# A helical minibinder against the UPF0237 protein IPN18_08735

The target, UPF0237 protein IPN18_08735 from the Bacteroidota/Chlorobiota group: MIRDYVEKEIANRHGGSLPTEKFEGRVIITAFGINKPGIVAKITGSLAEMEIDLQDISQKIMQNFFTLIMIVDITSSPRNLKEVQEELARVGKELTIKIYAQHEDIFQYMFRI

The starting binder, 66 residues long: SLREMMEVYRKAESGELSFEEAHIRMVRLMLEIAEEIEQGHEELEEDRNMMVVYMYRFLKLIKAHQ

Co-folded model of the target and the binder:
Amino acid sequence: MIRDYVEKEIANRHGGSLPTEKFEGRVIITAFGINKPGIVAKITGSLAEMEIDLQDISQKIMQNFFTLIMIVDITSSPRNLKEVQEELARVGKELTIKIYAQHEDIFQYMFRI
Amino acid sequence: SLREMMEVYRKAESGELSFEEAHIRMVRLMLEIAEEIEQGHEELEEDRNMMVVYMYRFLKLIKAHQ
Repeated sequence: MIRDYVEKEIANRHGGSLPTEKFEGRVIITAFGINKPGIVAKITGSLAEMEIDLQDISQKIMQNFFTLIMIVDITSSPRNLKEVQEELARVGKELTIKIYAQHEDIFQYMFRI
Repeated sequence: SLREMMEVYRKAESGELSFEEAHIRMVRLMLEIAEEIEQGHEELEEDRNMMVVYMYRFLKLIKAHQ
């Protein structure tokens, strides 16, 4: 119902078509595992080397575990998403944690059970 | 498994598990799933995407109760 209303308003402005993938360079990085000093510094250092703009960061630490969510823009990076994923996987292995990167769209449209 | 992550989320939402305990279980489950994917046992990009989406939903649940 609310979604239908918003879609109708957008379509009226754009001649009946809804925009898709408004921020193609917007990527969400998810890191998790056993917490230890320097994780954020190492990840953000790698982002800087890849010329990736960090737009938001959120971390939760519970006991010795952590979860880190980063919103980044890779538009200005010489690396594509696959290359960014490969470098972050290398960094994750070095830190003994998991680091994944996906387009923001999977989080908006993958609402399931 | 992803089913186990869904159950942990549901228990946290209902109050059966504290958010602290649920978070610990979520991260442990995600590490198990990630390892299985990297060993080639669960080779589906969809499974990886769903895992991170469930964690994202869980973190939003915690934030809504802060």

The site spanned a set of target strands, bearing F32, K60, M62, F65, T67, I69, K98 and Y100, and a neighboring helical patch of I106, F107, M110 and F111. The binder's second helix lay across the strands, while its third reached both strands and patch. All structures and outcomes described here were computed, and none was measured in an assay.

Each design was made from, and compared with, the best sequence up to that point, called the working design. Mutations always refer to the binder.

## The helical patch and the strands around F32

The first design carried V53W, replacing a third-helix valine that rested against target F107 and M110. It scored below the starting sequence and was dropped. The tryptophan kept both partners and added target F111, so wider contact was no guarantee of improvement. The large ring may have fitted this patch less comfortably than valine.

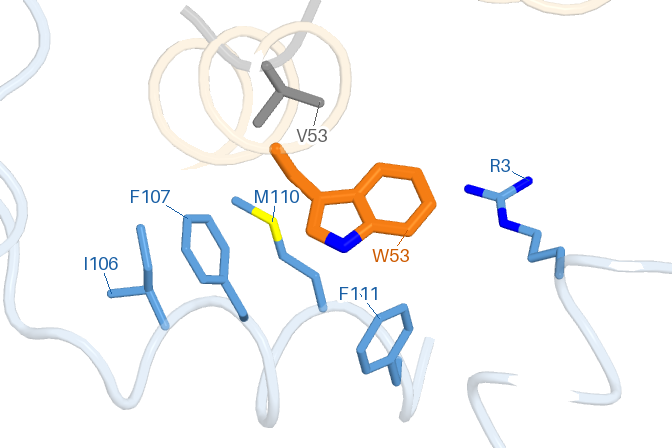
V53W beside target I106, F107, M110 and F111, with the old side chain in gray, the new one in orange and target residues in blue. Only one of the repeated predictions is pictured each time, with dashes for its possible hydrogen bonds; a bond that most other predictions lack is treated as absent in the text.

I24L/L31F/M51L changed residues that touched target Q63 and F65, F32 and G33, and F32 and Y100, respectively. The design was predicted to bind more weakly. Binder F31 additionally reached target K98, but L24 kept only target F65 and L51 had no stable partner. Losing the flexible methionine's fit against the aromatic rings was one plausible cost, though no mutation was tested alone.

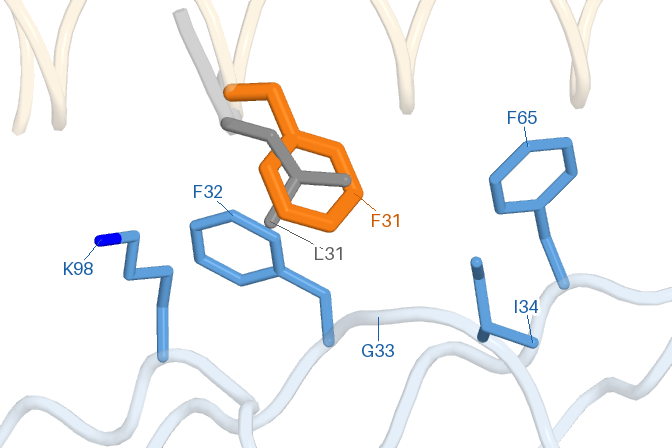
L31F with target F32, G33 and K98.

In the third helix, N49H replaced an asparagine that hydrogen-bonded to target Q102 and lay against I106 and M110. The result scored below the working design. Histidine still touched target Q102 and I106, but without the hydrogen bond or the M110 contact. The small amide probably offered a bonding geometry that the ring could not reproduce.

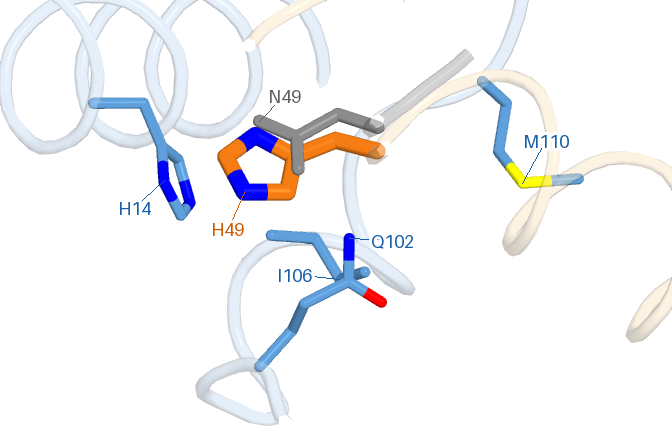
N49H near target Q102, I106 and M110.

V27W altered a second-helix valine seated against target G33 and F65. Predicted binding weakened, and the starting sequence remained the working design. The tryptophan added target F32 and I34 and hydrogen-bonded to the backbone of G33 and F66. However, binder I24, L31 and A34 lost contact with target Q63, G33 and K98, respectively, suggesting that the ring found room at its neighbors' expense.

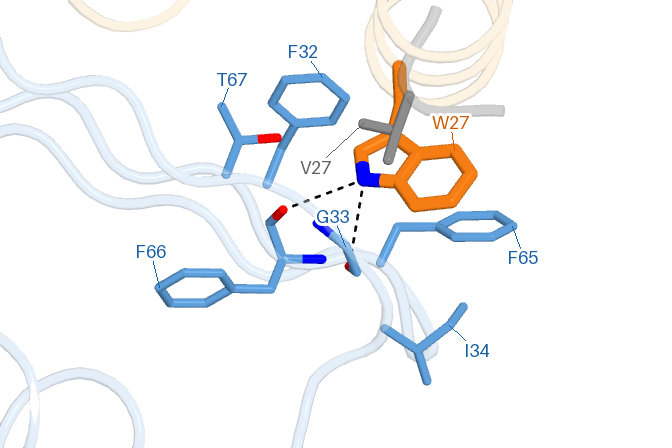
V27W among target F32, G33, I34, F65 and F66.

## The flanking lysines and the surface around T67

E35L/I62L changed opposite ends of the interface, where binder E35 formed a salt bridge with target K98 and binder I62 leaned on target K60. It scored above the starting sequence and became the working design. L35 had no lasting partner, and L62 kept the lysine contact. Elsewhere, binder H23 settled against target T67 and binder V52 against target Y100. A subtle improvement in seating may have outweighed the lost salt bridge, but neither mutation could be credited alone.

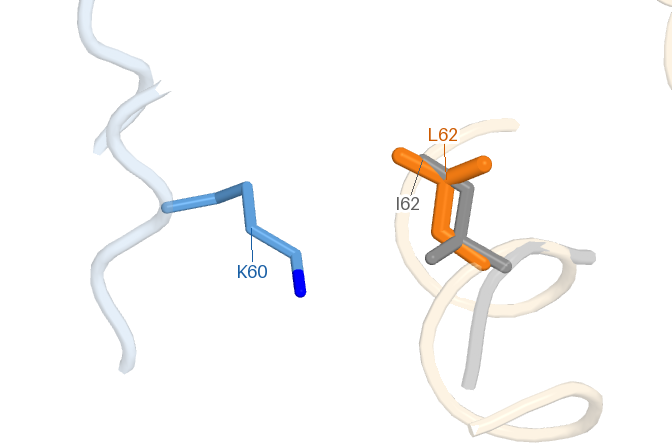
I62L next to target K60.

H23F/R48W/M51F came next. Binder H23 had hydrogen-bonded to target T67 amid K60, M62, F65 and F66; R48 had touched target Y100, and M51 both F32 and Y100. The design scored far below the working design, and the binder shifted on the site. W48 reached target T30, F32 and Q102, but F23 lacked the hydrogen bond and F51 made no consistent contact. Together, the rigid rings may have been too bulky for the original arrangement.

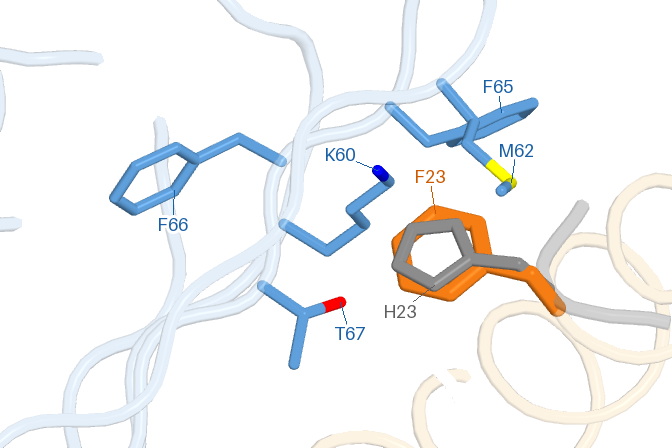
H23F with target K60, M62, F65, F66 and T67.

L31E/V53P/L59Q replaced hydrophobic residues across the site: L31 lay on target F32 and G33, V53 on the helical patch, and L59 on target T67 and I69. Predicted binding was much weaker. E31 only grazed its former partners and P53 lost target I106, although Q59 hydrogen-bonded to target S58 and the T67 backbone. Those bonds probably could not repay the combined cost of lost hydrophobic surface and a proline within a helix.

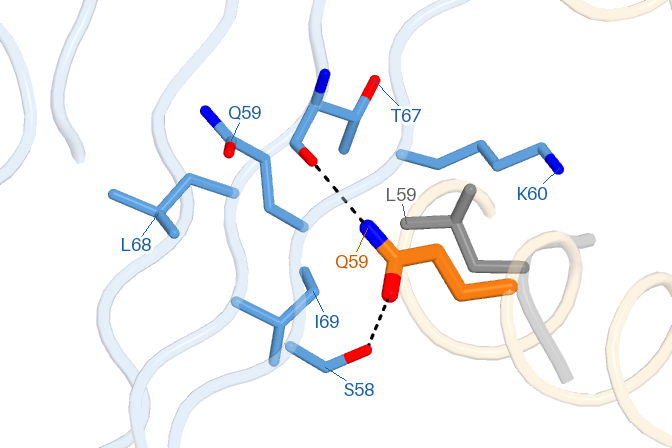
L59Q beside target S58, T67 and I69.

L59I exchanged the same leucine, still against target T67 and I69, for its isomer. This design was predicted to bind more tightly and was carried forward, with E35L/I62L retained. Isoleucine touched the same residues, so the contacts did not explain the gain. Branching closer to the backbone may have matched the strand surface better.

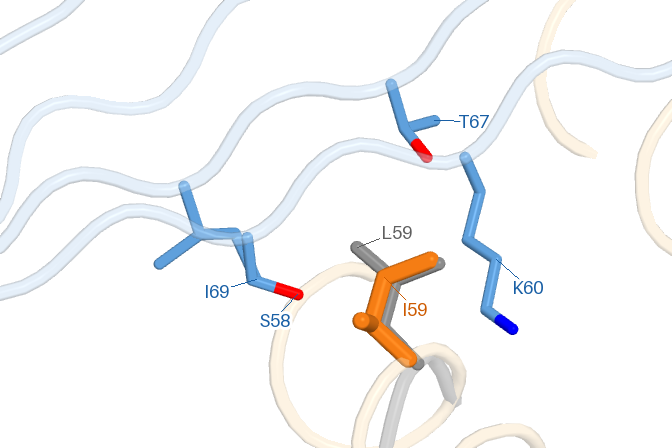
L59I beside target K60, T67 and I69.

H23Y replaced the histidine that hydrogen-bonded to target T67 and touched K60, M62 and F66. It scored far below the new working design. Tyrosine preserved a hydrogen bond to target T67 and met F65, but lost K60 and F66, while binder R28 and L31 parted from target F65 and G33. The longer side chain perhaps unsettled the second helix, and keeping the hydrogen bond was evidently not enough.

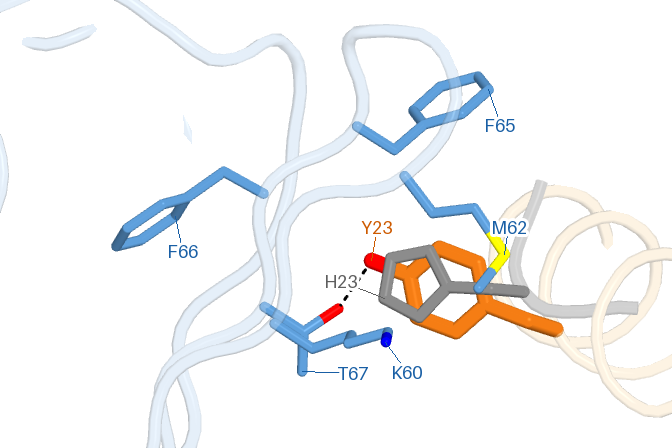
H23Y among target K60, M62, F65, F66 and T67.

H23F/L35E/K63E changed that histidine again, along with L35, which had no regular partner, and K63, which only brushed target S58 and K60. The combination scored above the working design and replaced it. F23 nestled among target K60, M62, F65, F66 and T67, the restored E35 regained its salt bridge to target K98, and E63 hydrogen-bonded to target S58. Binder E38 also gained a hydrogen bond to target Y100. Any of these could have contributed, but position 23 apparently needed no hydrogen bond in this setting.

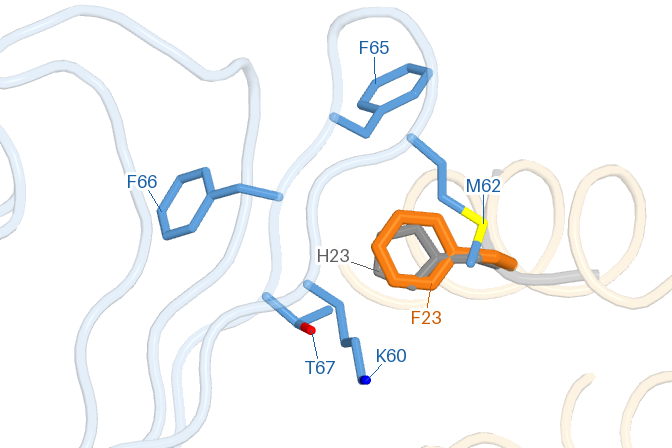
H23F against target K60, M62, F65, F66 and T67.

## The region around Y100 and the interface rim

R48I/V53T/I59P ran along the third helix, where R48 met target Y100, V53 the helical patch, and I59 target K60, T67 and I69. The design was predicted to bind far more weakly. The binder moved, leaving I48 on target F32 and Y100, T53 on F111 alone, and P59 without a stable partner. Proline may have distorted the helix while removing a useful side chain, although its effect was not isolated.

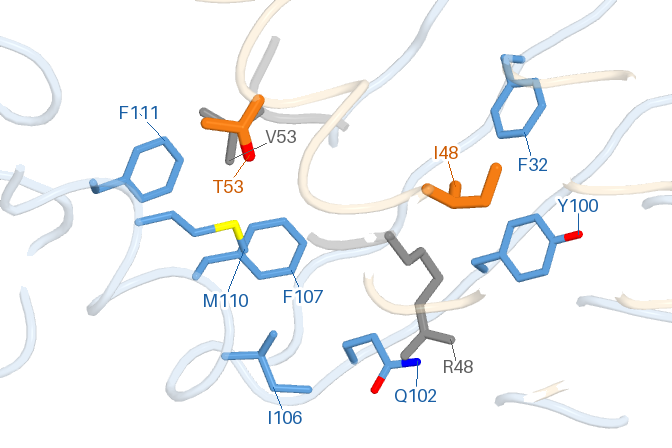
V53T and R48I with target F32, Y100, F107, M110 and F111.

E38D shortened a glutamate that lay along target K98, formed a salt bridge with it and hydrogen-bonded to Y100. It scored about level with the working design and was not adopted. Aspartate kept only the salt bridge, which suggested that reaching target Y100 from this position mattered little while the charge pair survived.

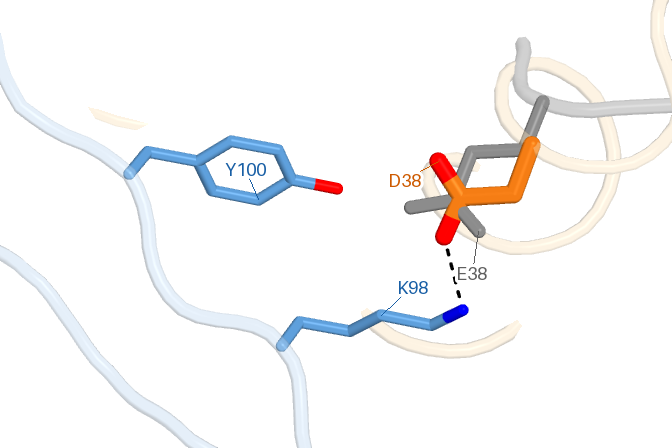
E38D with target K98 and Y100.

In the second helix, R28L replaced an arginine resting on target F65. The design scored far below the working design. Leucine still touched that ring, so the local contacts did not account for the drop. Farther away, binder E38 lost its hydrogen bond to target Y100 and binder N49 left target I106, hinting at a broader readjustment.

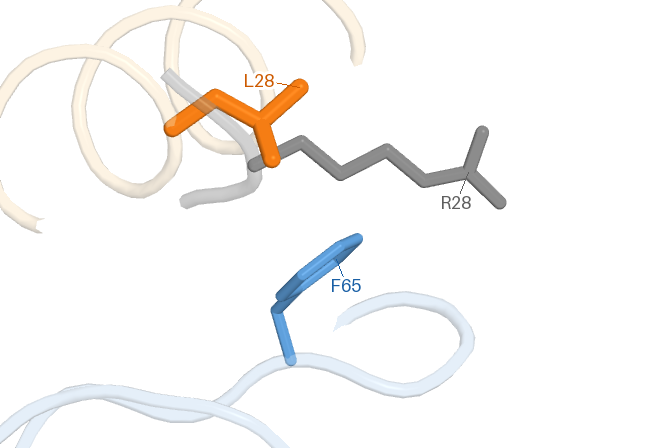
R28L next to target F65.

L31Y changed the leucine lying over target F32 and G33. Binding was predicted to be weaker. Tyrosine kept target G33 but traded F32 for I97 and K98, and binder M55 also lost target F32. A moderate aliphatic side chain seemed to suit this spot best, consistent with the earlier designs containing phenylalanine or glutamate there.

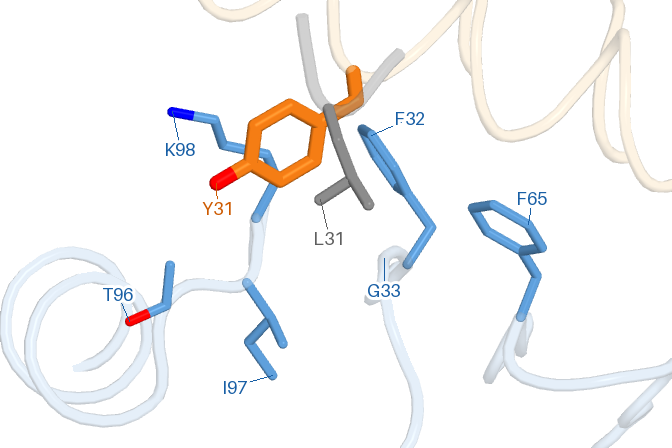
L31Y near target F32, G33, I97 and K98.

R57V removed a third-helix arginine that reached target F111. This design scored far below the working design. Valine merely skimmed target I2 and V6, and across the interface binder E35 lost its salt bridge to target K98. Arginine's length probably let it cover the aromatic ring, whereas valine was both shorter and less favorable in a helix.

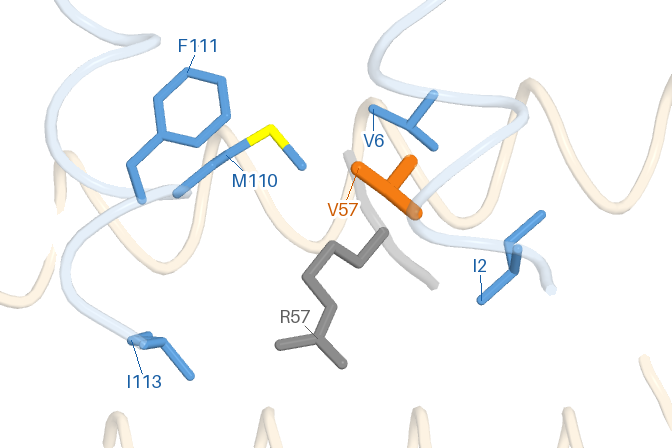
R57V with target I2, V6 and F111.

## From the outlying helix to the center of the site

R3E reversed a charge in the first helix, at a position with no sustained target contact. The design was predicted to bind more weakly. Glutamate likewise found no partner, yet the salt bridge between binder E35 and target K98 disappeared. Direct contacts offered no explanation; an effect on the binder's own fold or overall charge was possible.

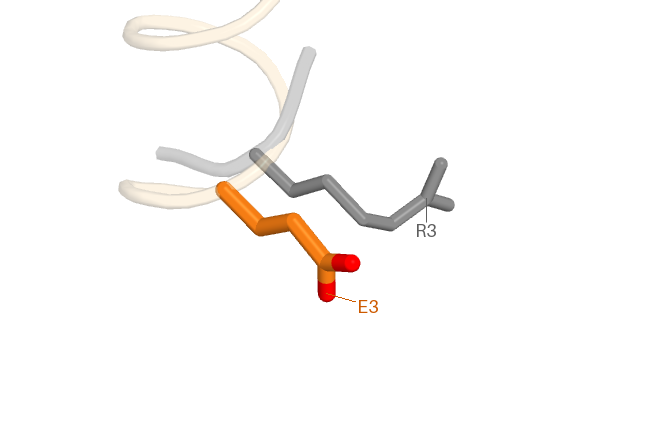
R3E, with no target residue near enough to be drawn.

L31D/V52L altered the leucine over target F32 and G33 and a valine set among target T30, Y100 and F107. It scored far below the working design. The binder changed position, with D31 forming a salt bridge to target K98 and L52 touching target Y100 and Q102 but no longer T30 or F107. A charge at one hydrophobic position and extra bulk at another may together have displaced the helices.

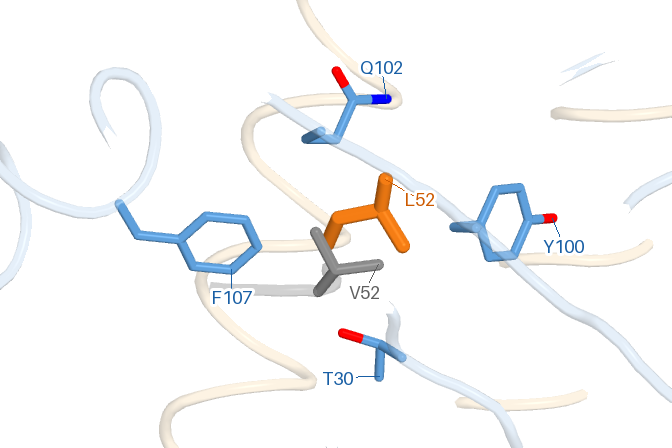
V52L among target T30, Y100, Q102 and F107.

F23D replaced the ring surrounded by target K60, M62, F65, F66 and T67. Predicted binding was far weaker. Aspartate retained only target M62 and formed no salt bridge with nearby target K60. It was probably too short and too polar to fill the space the ring had occupied.

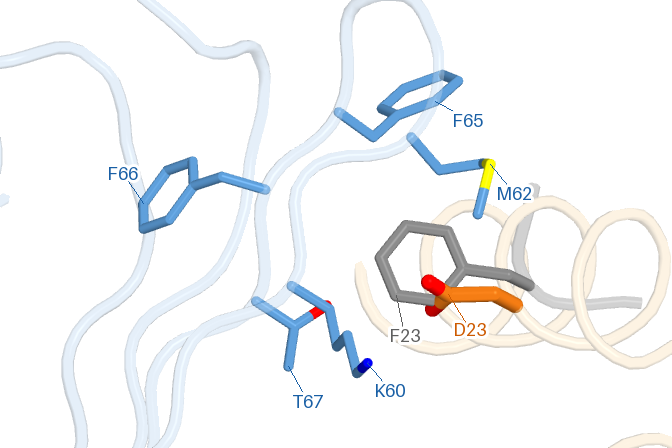
F23D with target K60, M62, F65, F66 and T67.

## The interface as a whole

The best design overall was the one produced by H23F/L35E/K63E. It scored far above the starting sequence, and its interface was predicted with confidence. Because position 35 had returned to glutamate, its net mutations were H23F/L59I/I62L/K63E.

Its sequence was: SLREMMEVYRKAESGELSFEEAFIRMVRLMLEIAEEIEQGHEELEEDRNMMVVYMYRFIKLLEAHQ

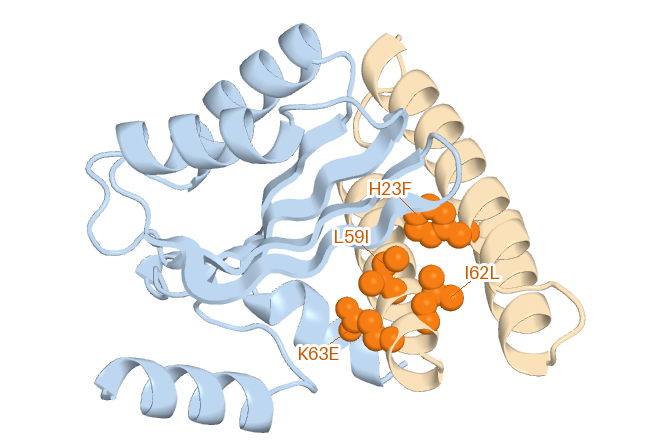
The whole final complex, with the target in pale blue, the binder in pale orange and side chains that differ from the start as orange spheres.

The predictions favored a hydrophobic face with closely matched side-chain sizes. Binder position 23 suited a compact ring beside target M62 and T67, phenylalanine in the best design, while tyrosine and aspartate fared much worse. Isoleucine at 59, over target T67 and I69, was the only improvement traced to a single mutation. Valine was preferred to tryptophan at 27 and 53, and leucine suited 31, over target F32. Binder M51 and V52 also stayed, though their replacements were tried only in combinations.

Around that face, the predictions favored binder N49 bonded to target Q102, and arginines at 28 and 57 against target F65 and F111. The best design also placed acidic residues at 35 and 38 near target K98, and at 63 beside target S58, although the individual value of these charges was not established. The changes to avoid were oversized rings at snug positions, acidic groups within the hydrophobic face, loss of those arginines or of the charge of the outlying binder R3 by reversal, and probably proline in the third helix. Extra contacts were a poor guide when they came at the expense of those already in place.